Biochemist: The target is a phasin family protein from Hufsiella arboris: MAILNVSDLLNTMLGAAKESAAEKWPVMKDLATLSFKNISQNLVQIELMKLKGTITEEQSKLLIEMQKNAFKMMLLAQETVGLLIVEHTLNAALDAVRAVVNTAVGWTII

The starting antibody Fv, with its heavy (HC) and light (LC) chains each numbered sequentially, is: VH: QVQLVQSGAEVKKPGASVKVSCKASGYNLRYSIFNWVRQAPGQGLEWMGNIQLGGGYINYNEKFKNRVTMTRDTSTSTVYMELSSLRSEDTAVYYCARGLLASRGYWGQGTLVTVSS VL: DIVMTQSPDSLAVSLGERATINCKSSQSLLYEEVDADFLTWYQQKPGQPPKLLIYWASIRASGVPDRFSGSGSGTDFTLTISSLQAEDVAVYYCQNYYDSTATFGGGTKVEIK

This is the structural model for those sequences.
């Protein structure tokens, strides 16, 4: 069983996001870091709440979709990058942690 | 399942360096985090640092920061730990372990490094 | 780095009696945003790598007997073995995993009195 850690998730997502965003990473880094920290915290919280029986699979999926939308809105508001780069960066970050997160939680939430 | 196979035992003189390898096999390895932990004879566990295989981020324990270098080879799923300026107190078994995301029983077999003059 | 301090260094307990091991961290391991303590307990027997017992300070890992329990929060944590068995003779370590570091306590050797 995998045990999620906020810093490990965050650093993993940042590594993948940096590779995906390439030359645009410097202008995305600060807001992306803030958003990925929130996503990482939510993922750990979902695992903990599932162990306590205080969250459902459907609620978990909804929380993650809300965070994904917040990421896109936050980065697009900078007006320095377009939707394609923002979506590719988010997807790369989530892909990097997908197997570990879904295995640890036991639901397909990302 | 994930398996971690480490390089063989080494005998070194004080002042030399040692590089221990840890080859991972299994699935879900791309962005996995690997910890290096050592244990001197009759002593406790001492965390040295970790390294991410894919993304490549590294954290060192401050105690070792000036003497340890961690590297990786993503094509062979292998991580390395190099400790320089060896002293007799560096005699220990050096373990690689999959990070907190997979810490449950995913430890290498250990590599004995003996530093003697 | 977060420093982990265990006490006692060794402990002798009669079979069937309670063993209590304490661990202190140099800073809080309570991650307030997720309301969880990022503290792990390990058991290590001679010649073996460590085995995970407890995570998030109080959650038993799969296959760990009910006699093992973890408690505490923030900077002070306790591992309790409610009724010591012969197979529980080992060294026990606490470990922080609050950030990307994974520092260990000094260990507590548990023996049968």
């Amino acid at each position: 069983m995998a045990i999620l850690n906020v810093s490990d998730l965050l650093n993993t997502m940042l590594g993948a996001a940096k590779e995906s965003a390439a030359e645009k990473w410097p202008v995305m880094k600060d807001l992306a870091t803030l958003s990925f920290k929130n996503i990482s915290q939510n993922l750990v919280q979902i695992e903990l709440m599932k162990l306590k029986g205080t969250i459902t699979e459907e609620q978990s999926k909804l929380l993650i979709e809300m965070q994904k939308n917040a990421f896109k809105m936050m980065l697009l508001a900078q007006e320095t990058v377009g939707l394609l780069i923002v979506e590719h960066t988010l997807n790369a970050a989530l892909d990097a942690v997908r197997a570990v997160v879904n295995t640890a939680v036991g639901w397909t939430i990302i | 399942q994930v398996q971690l196979v480490q390089s063989g035992a080494e005998v070194k003189k004080p002042g030399a360096s040692v590089k221990v390898s840890c080859k991972a096999s299994g699935y879900n390895l791309r962005y996995s985090i690997f910890n290096w932990v050592r244990q001197a004879p009759g002593q406790g566990l001492e965390w040295m640092g970790n390294i991410q295989l894919g993304g490549g981020y590294i954290n060192y324990n401050e105690k070792f920061k000036n003497r340890v270098t961690m590297t990786r080879d993503t094509s062979t799923s292998t991580v390395y730990m190099e400790l320089s300026s060896l002293r007799s107190e560096d005699t220990a078994v050096y373990y690689c372990a999959r990070g907190l995301l997979a810490s449950r029983g995913y430890w290498g077999q250990g590599t004995l490094v003996t530093v003697s003059s | 780095d977060i420093v982990m301090t265990q006490s006692p260094d060794s402990l002798a307990v009669s079979l069937g009696e309670r063993a209590t091991i304490n661990c202190k961290s140099s800073q809080s391991l309570l991650y307030e945003e997720v309301d969880a303590d990022f503290l792990t307990w390990y058991q290590q027997k001679p010649g073996q790598p460590p085995k995970l017992l407890i995570y998030w300070a109080s959650i038993r890992a799969s296959g760990v007997p009910d006699r093992f329990s973890g408690s505490g929060s923030g900077t002070d944590f306790t591992l309790t073995i409610s009724s010591l068995q012969a197979e529980d003779v080992a060294v026990y370590y606490c470990q922080n995993y609050y950030d990307s570091t994974a520092t260990f306590g000094g260990g507590t050797k548990v023996e049968i009195k």

Structural biologist: The structures and binding outcomes here are all computed predictions, not measurements.

Biochemist: HC Y31 rests against target T12, A16 and A96, while LC Y31 touches target V6 and hydrogen-bonds to Q41. Does the HC Y31F/LC Y31D mutant hold the target more tightly?

Structural biologist: Seemingly not; its predicted grip loosens. HC F31 adds target G15 and E19, and LC D31 keeps the Q41 bond but loses the ring's packing. HC Q52 also loses its bond to target T12. Those losses may outweigh the gains, so the start remains the running best.

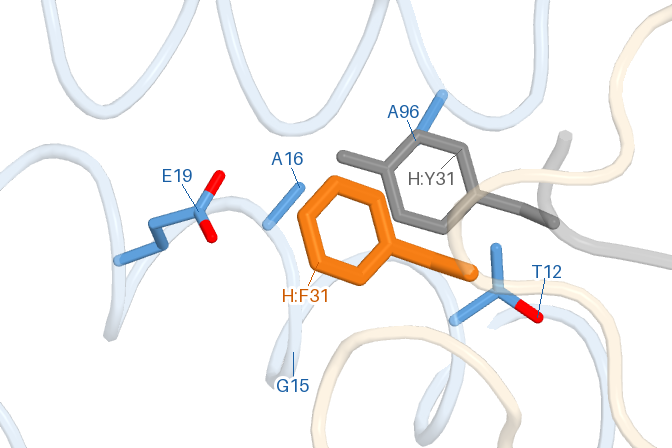
HC Y31F near target T12, G15, A16, E19 and A96, with the old side chain gray, the new one orange and target residues blue. Dashes in these pictures mark polar contacts in a single prediction; only those that persist from model to model count as bonds in the text.

Biochemist: HC S32 has no steady contact, and HC L100 lies against target N5. Is HC S32A/L100V a stronger binder than the running best?

Structural biologist: Yes, it is predicted to be stronger, and both mutations carry forward. HC A32 makes no steady contact either, and HC V100 only grazes target D8, but neighboring HC L101 now meets target I3. The smaller valine may let the loop settle differently, though the two mutations can't be separated.

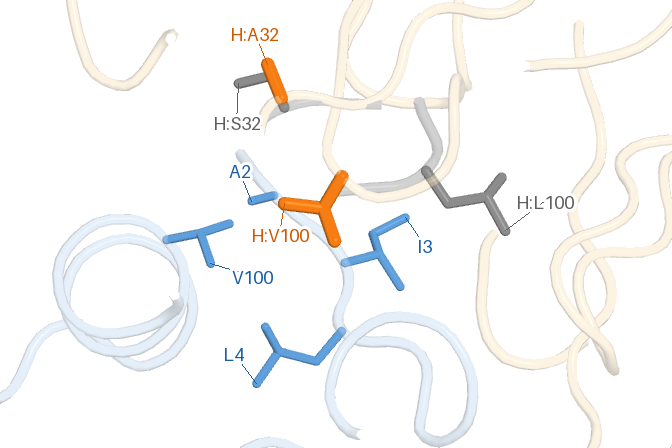
HC S32A/L100V near target A2, I3, L4 and V100, with the old binder laid onto the new pose.

Biochemist: LC Y31 contacts target V6 and Q41, LC E33 contacts target Q41 and Q45, and LC D99 brushes target N5 and S7. Does LC Y31T/E33N/D99H bind less well than the running best?

Structural biologist: Yes, far less well in the prediction, so it is dropped. The complex can't be placed reliably, which leaves no new contacts to explain the decline.

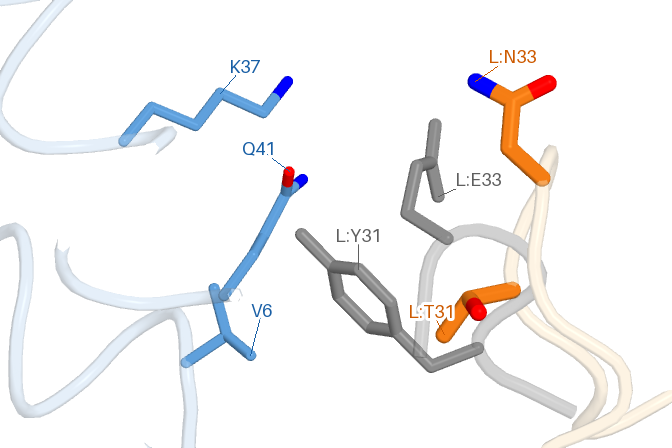
LC Y31T/E33N laid onto the earlier pose, near target V6, K37 and Q41.

Biochemist: HC Y57 hydrogen-bonds to target D8 and leans on N11. HC L101 covers target I3 and L4, and HC S103 grazes I3. What happens to binding with HC Y57I/L101S/S103T?

Structural biologist: It is expected to fall sharply, and the running best stands. HC S101 gains bonds to target L4 and D8, and HC T103 skims the target's first three residues. HC I57 still touches N11 but has no hydroxyl for D8. The new polar contacts apparently don't make up for the tyrosine bond and leucine packing.

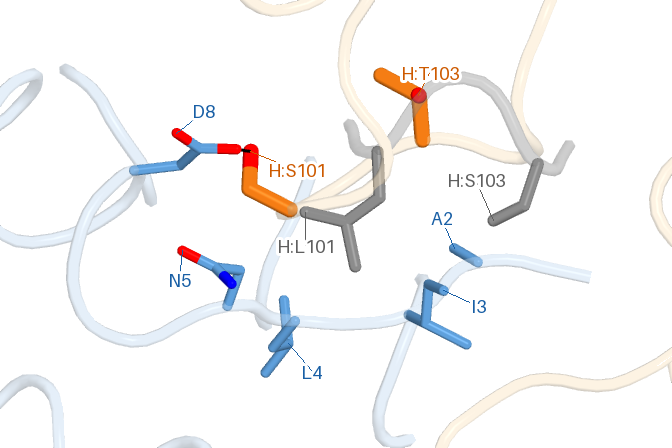
HC L101S/S103T beside target A2, I3, L4, N5 and D8.

Biochemist: HC Y31 sits on target T12 and A96, HC Y57 engages target D8 and N11, and HC V100 just reaches D8. Does HC Y31K/Y57H/V100R improve complementarity?

Structural biologist: No, modelled binding worsens greatly, and nothing is kept. No dependable pose emerges. Long, charged side chains may fit poorly in place of a ring and a small hydrophobe, but that is conjecture.

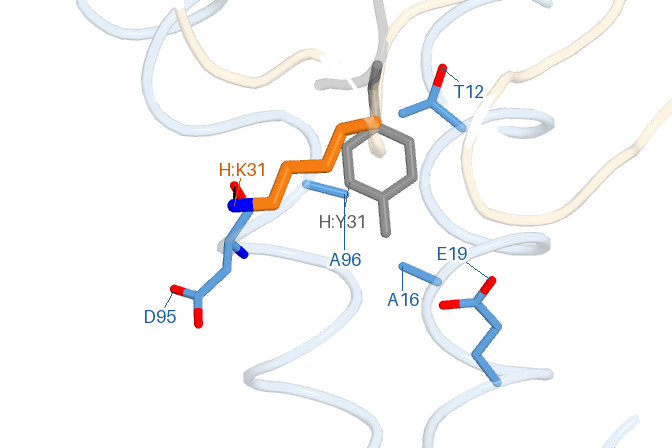
HC Y31K with target T12, A16, E19, D95 and A96.

Biochemist: HC Y31 still touches target T12 and A96. LC Y97 lies against target I3, and its backbone bonds to N5. Is HC Y31F/LC Y97S a worse binder than the running best?

Structural biologist: No, it is predicted to bind about the same, so the running best stays. HC F31 spreads over target T12, G15, A16 and E19, and LC S97 keeps the backbone bond, which needs no ring. Gains around target D95, A96 and A99 may offset losses at D8 and T12.

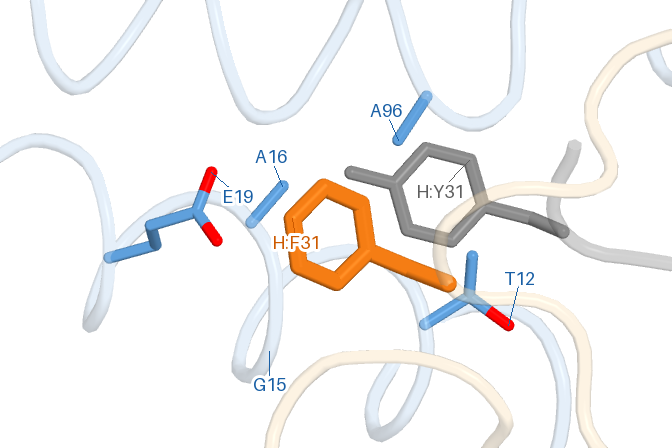
HC Y31F among target T12, G15, A16, E19 and A96.

Biochemist: HC Y57 and LC S100 both hydrogen-bond to target D8. Does HC Y57I/LC S100D hold on more tightly?

Structural biologist: Seemingly not; its computed grip is much looser, and it is set aside. LC D100 bonds to target S7 and N11 instead, while HC I57 only rests on N11. Removing both donors from D8 and bringing a negative charge nearby plausibly does the damage.

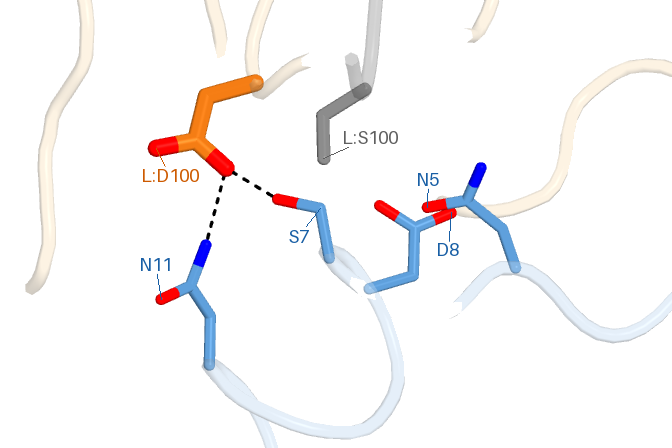
LC S100D beside target N5, S7, D8 and N11.

Biochemist: HC G56 has no steady contact, HC Y31 touches target T12 and A96, and LC Y31 touches target V6 and Q41. Is HC Y31F/HC G56D/LC Y31D stronger than the running best?

Structural biologist: Yes, stronger by prediction, and it becomes the running best. HC D56 forms a salt bridge with target K18, HC F31 covers target T12, G15, A16 and E19, and HC Y27 reaches target A99 and V100. LC D31 retains only faint contact. The two tyrosine replacements fared worse as a pair, so the salt bridge is a tempting explanation, but HC S32A/L100V is now present too.

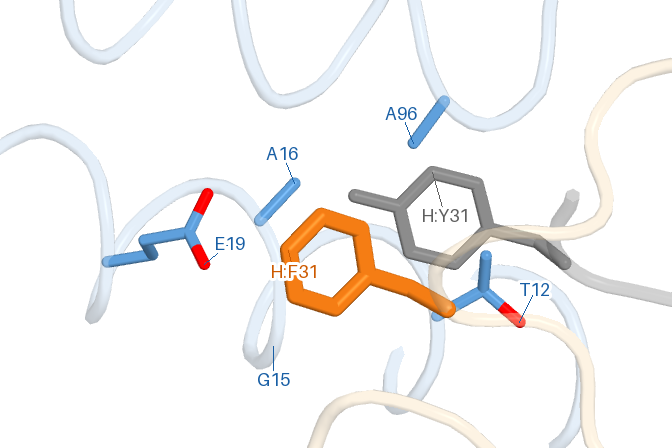
HC Y31F facing target T12, G15, A16, E19 and A96.

Biochemist: HC F31 now lies along that target helix, and HC Y106 touches target A2. Does HC F31L/Y106G bind less well?

Structural biologist: Yes, predicted binding is far poorer, so both rings stay. The pose is too uncertain to read. Losing either aromatic surface could be responsible.

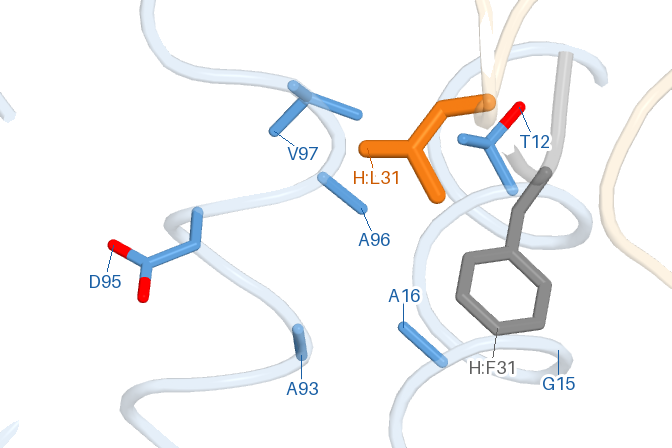
HC F31L laid onto the earlier pose, near target T12, G15, A16 and A96.

Biochemist: LC Y55 contacts target M1, I3 and L51. LC D31 skims target V6 and Q41, and LC D99 skims target S7. What happens to binding with LC D31T/Y55R/D99E?

Structural biologist: It is expected to drop steeply, and the mutant is discarded. LC R55 keeps M1 and I3 and pairs with target E47, but leaves L51, while LC W56 loses E47. LC T31 and E99 have no stable partners. The salt bridge may be a poor trade for aromatic packing, though the other mutations could contribute.

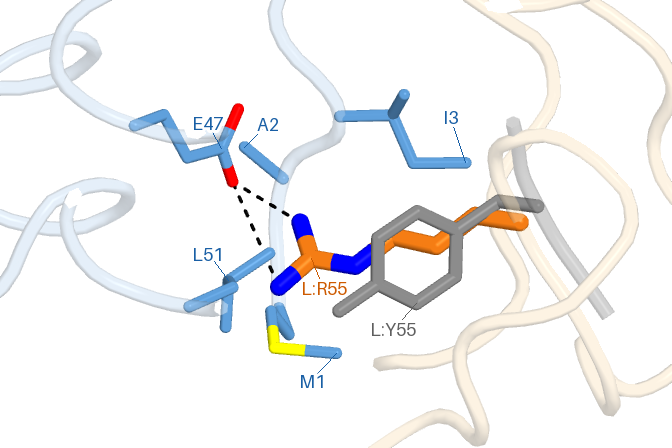
LC Y55R with target M1, A2, I3, E47 and L51.

Biochemist: LC D35 brushes target L48, and LC S62 has no lasting contact. Does LC D35E/S62E improve the fit?

Structural biologist: No, modelled binding is essentially unchanged, and neither is adopted. LC E35 still only brushes L48, and LC E62 finds no partner. Both probably sit too far out to matter much.

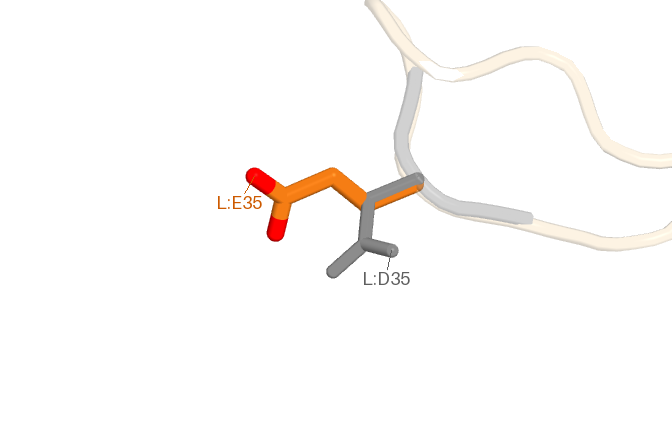
LC D35E, with no target residue close enough to be drawn.

Biochemist: HC F31 covers target T12, G15, A16 and E19, while LC D99 just reaches target S7. Is the binder worse after HC F31L/LC D99K?

Structural biologist: Yes, it is predicted to bind far worse, so the running best stands. Without a trustworthy pose, contacts can't show whether the lost ring or the reversed charge matters more.

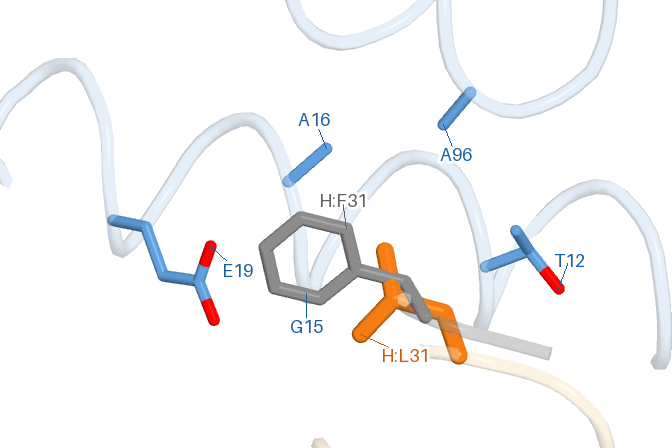
HC F31L beside target T12, G15, A16, E19 and A96.

Biochemist: With HC F31 on that same helix and HC Y106 against target A2, does HC F31L/Y106W hold on more tightly?

Structural biologist: Seemingly not; its computed grip loosens drastically, again with no reliable pose, and it is dropped. HC F31L is common to three steep declines, which suggests that leucine can't replace the flat ring, although it never appears alone.

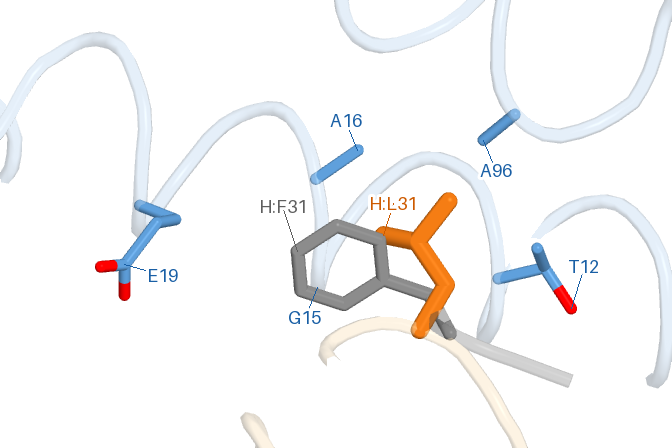
HC F31L near target T12, G15, A16, E19 and A96.

Biochemist: LC F38 rests on target V6 and V44. LC Y97 touches target I3 and N5, with a backbone bond to N5. Is LC F38Q/Y97S stronger than the running best?

Structural biologist: Yes, it is predicted to be stronger, and both carry forward. LC Q38 only grazes N5, and LC S97 keeps just the backbone bond. The gains lie elsewhere: HC Y57 bonds to target N11, HC V100 meets target D8, and HC L101 regains target I3. Removing the two rings may let the heavy chain seat better. LC Y97S brought no net gain alongside HC Y31F, so context probably matters.

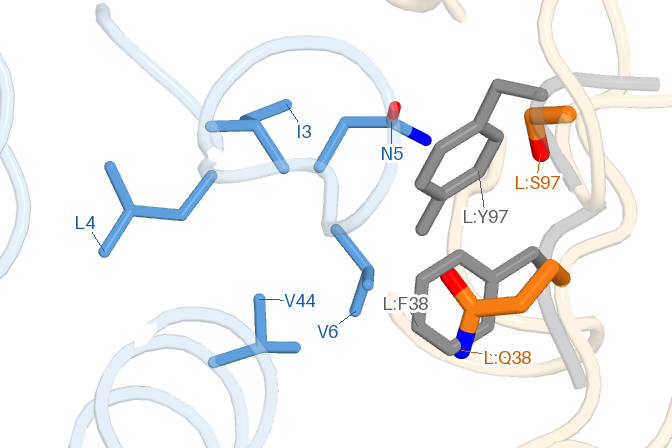
LC F38Q/Y97S with target I3, L4, N5, V6 and V44.

Biochemist: HC G99 lightly touches target D8, and the LC S97 backbone bonds to target N5. Does HC G99D/LC S97A bind less well?

Structural biologist: Yes, far less well as modelled, and neither is kept. LC A97 preserves the bond, but HC D99 presses its negative charge against target D8, making repulsion the likely cause. HC N28 also loses its bond to the backbone of target R98.

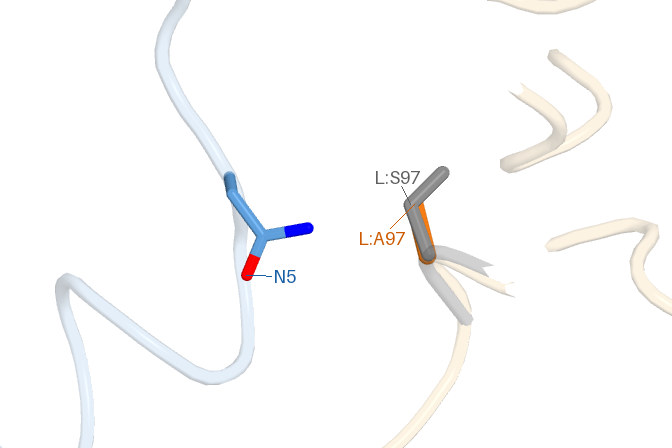
LC S97A beside target N5.

Biochemist: LC Y55 touches target I3 and L51, and LC W56 spans target I3, V44, E47 and L48. What happens to binding with LC Y55I/W56D?

Structural biologist: It is expected to go down, so both aromatics stay. LC I55 keeps only I3, and LC D56 scarcely reaches I3 and L48. A small acid probably suits this largely hydrophobic patch poorly, especially near target E47.

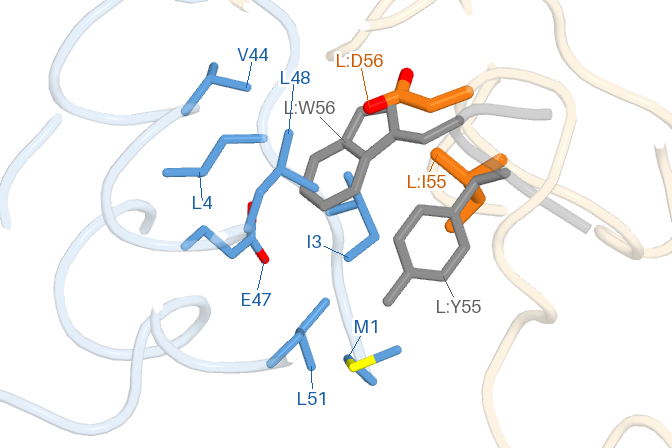
LC Y55I/W56D near target I3, V44, E47, L48 and L51.

Biochemist: Which design is best overall?

Structural biologist: The one carrying HC Y31F/S32A/G56D/L100V and LC Y31D/F38Q/Y97S. It has a confidently modelled interface and is predicted to bind far better than the start: VH: QVQLVQSGAEVKKPGASVKVSCKASGYNLRFAIFNWVRQAPGQGLEWMGNIQLGGDYINYNEKFKNRVTMTRDTSTSTVYMELSSLRSEDTAVYYCARGVLASRGYWGQGTLVTVSS VL: DIVMTQSPDSLAVSLGERATINCKSSQSLLDEEVDADQLTWYQQKPGQPPKLLIYWASIRASGVPDRFSGSGSGTDFTLTISSLQAEDVAVYYCQNSYDSTATFGGGTKVEIK

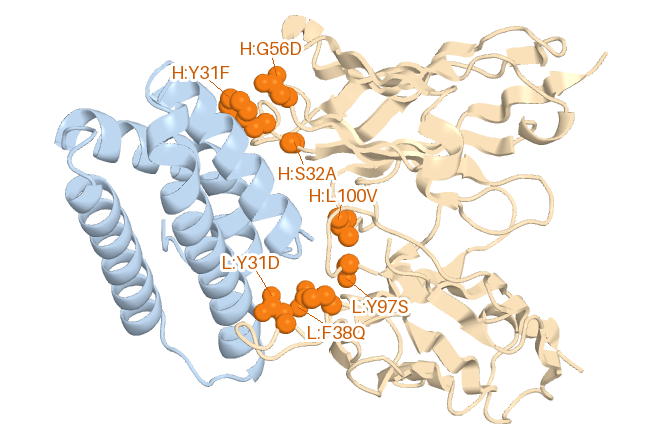
The final complex, with the target pale blue, the binder pale orange and side chains that differ from the start as orange spheres.

Biochemist: What does this target want from a binder?

Structural biologist: The mutations come in groups, so individual preferences are inferences. On the heavy chain, the predictions favor an aromatic ring at HC 31 against target T12, G15, A16 and E19, and complementary charges nearby, with HC D56 facing target K18 and HC R30 facing target E19. They favor a hydrogen-bonding tyrosine at HC 57 near target D8 and N11, a compact hydrophobe at HC 100, and leucine at HC 101 on target I3. HC Y27 and N28 hold the region around target A99 and V100.

On the light chain, they favor aromatics at LC 55 and 56 over target I3, V44, L48 and L51. Smaller polar residues suit LC 38 and 97 together, with LC 97 holding target N5 through its backbone. They argue against leucine or lysine at HC 31, stripping hydrogen-bond donors from around target D8, placing acids near it at HC 99 or LC 100, and trading the LC 55 and 56 rings for charges.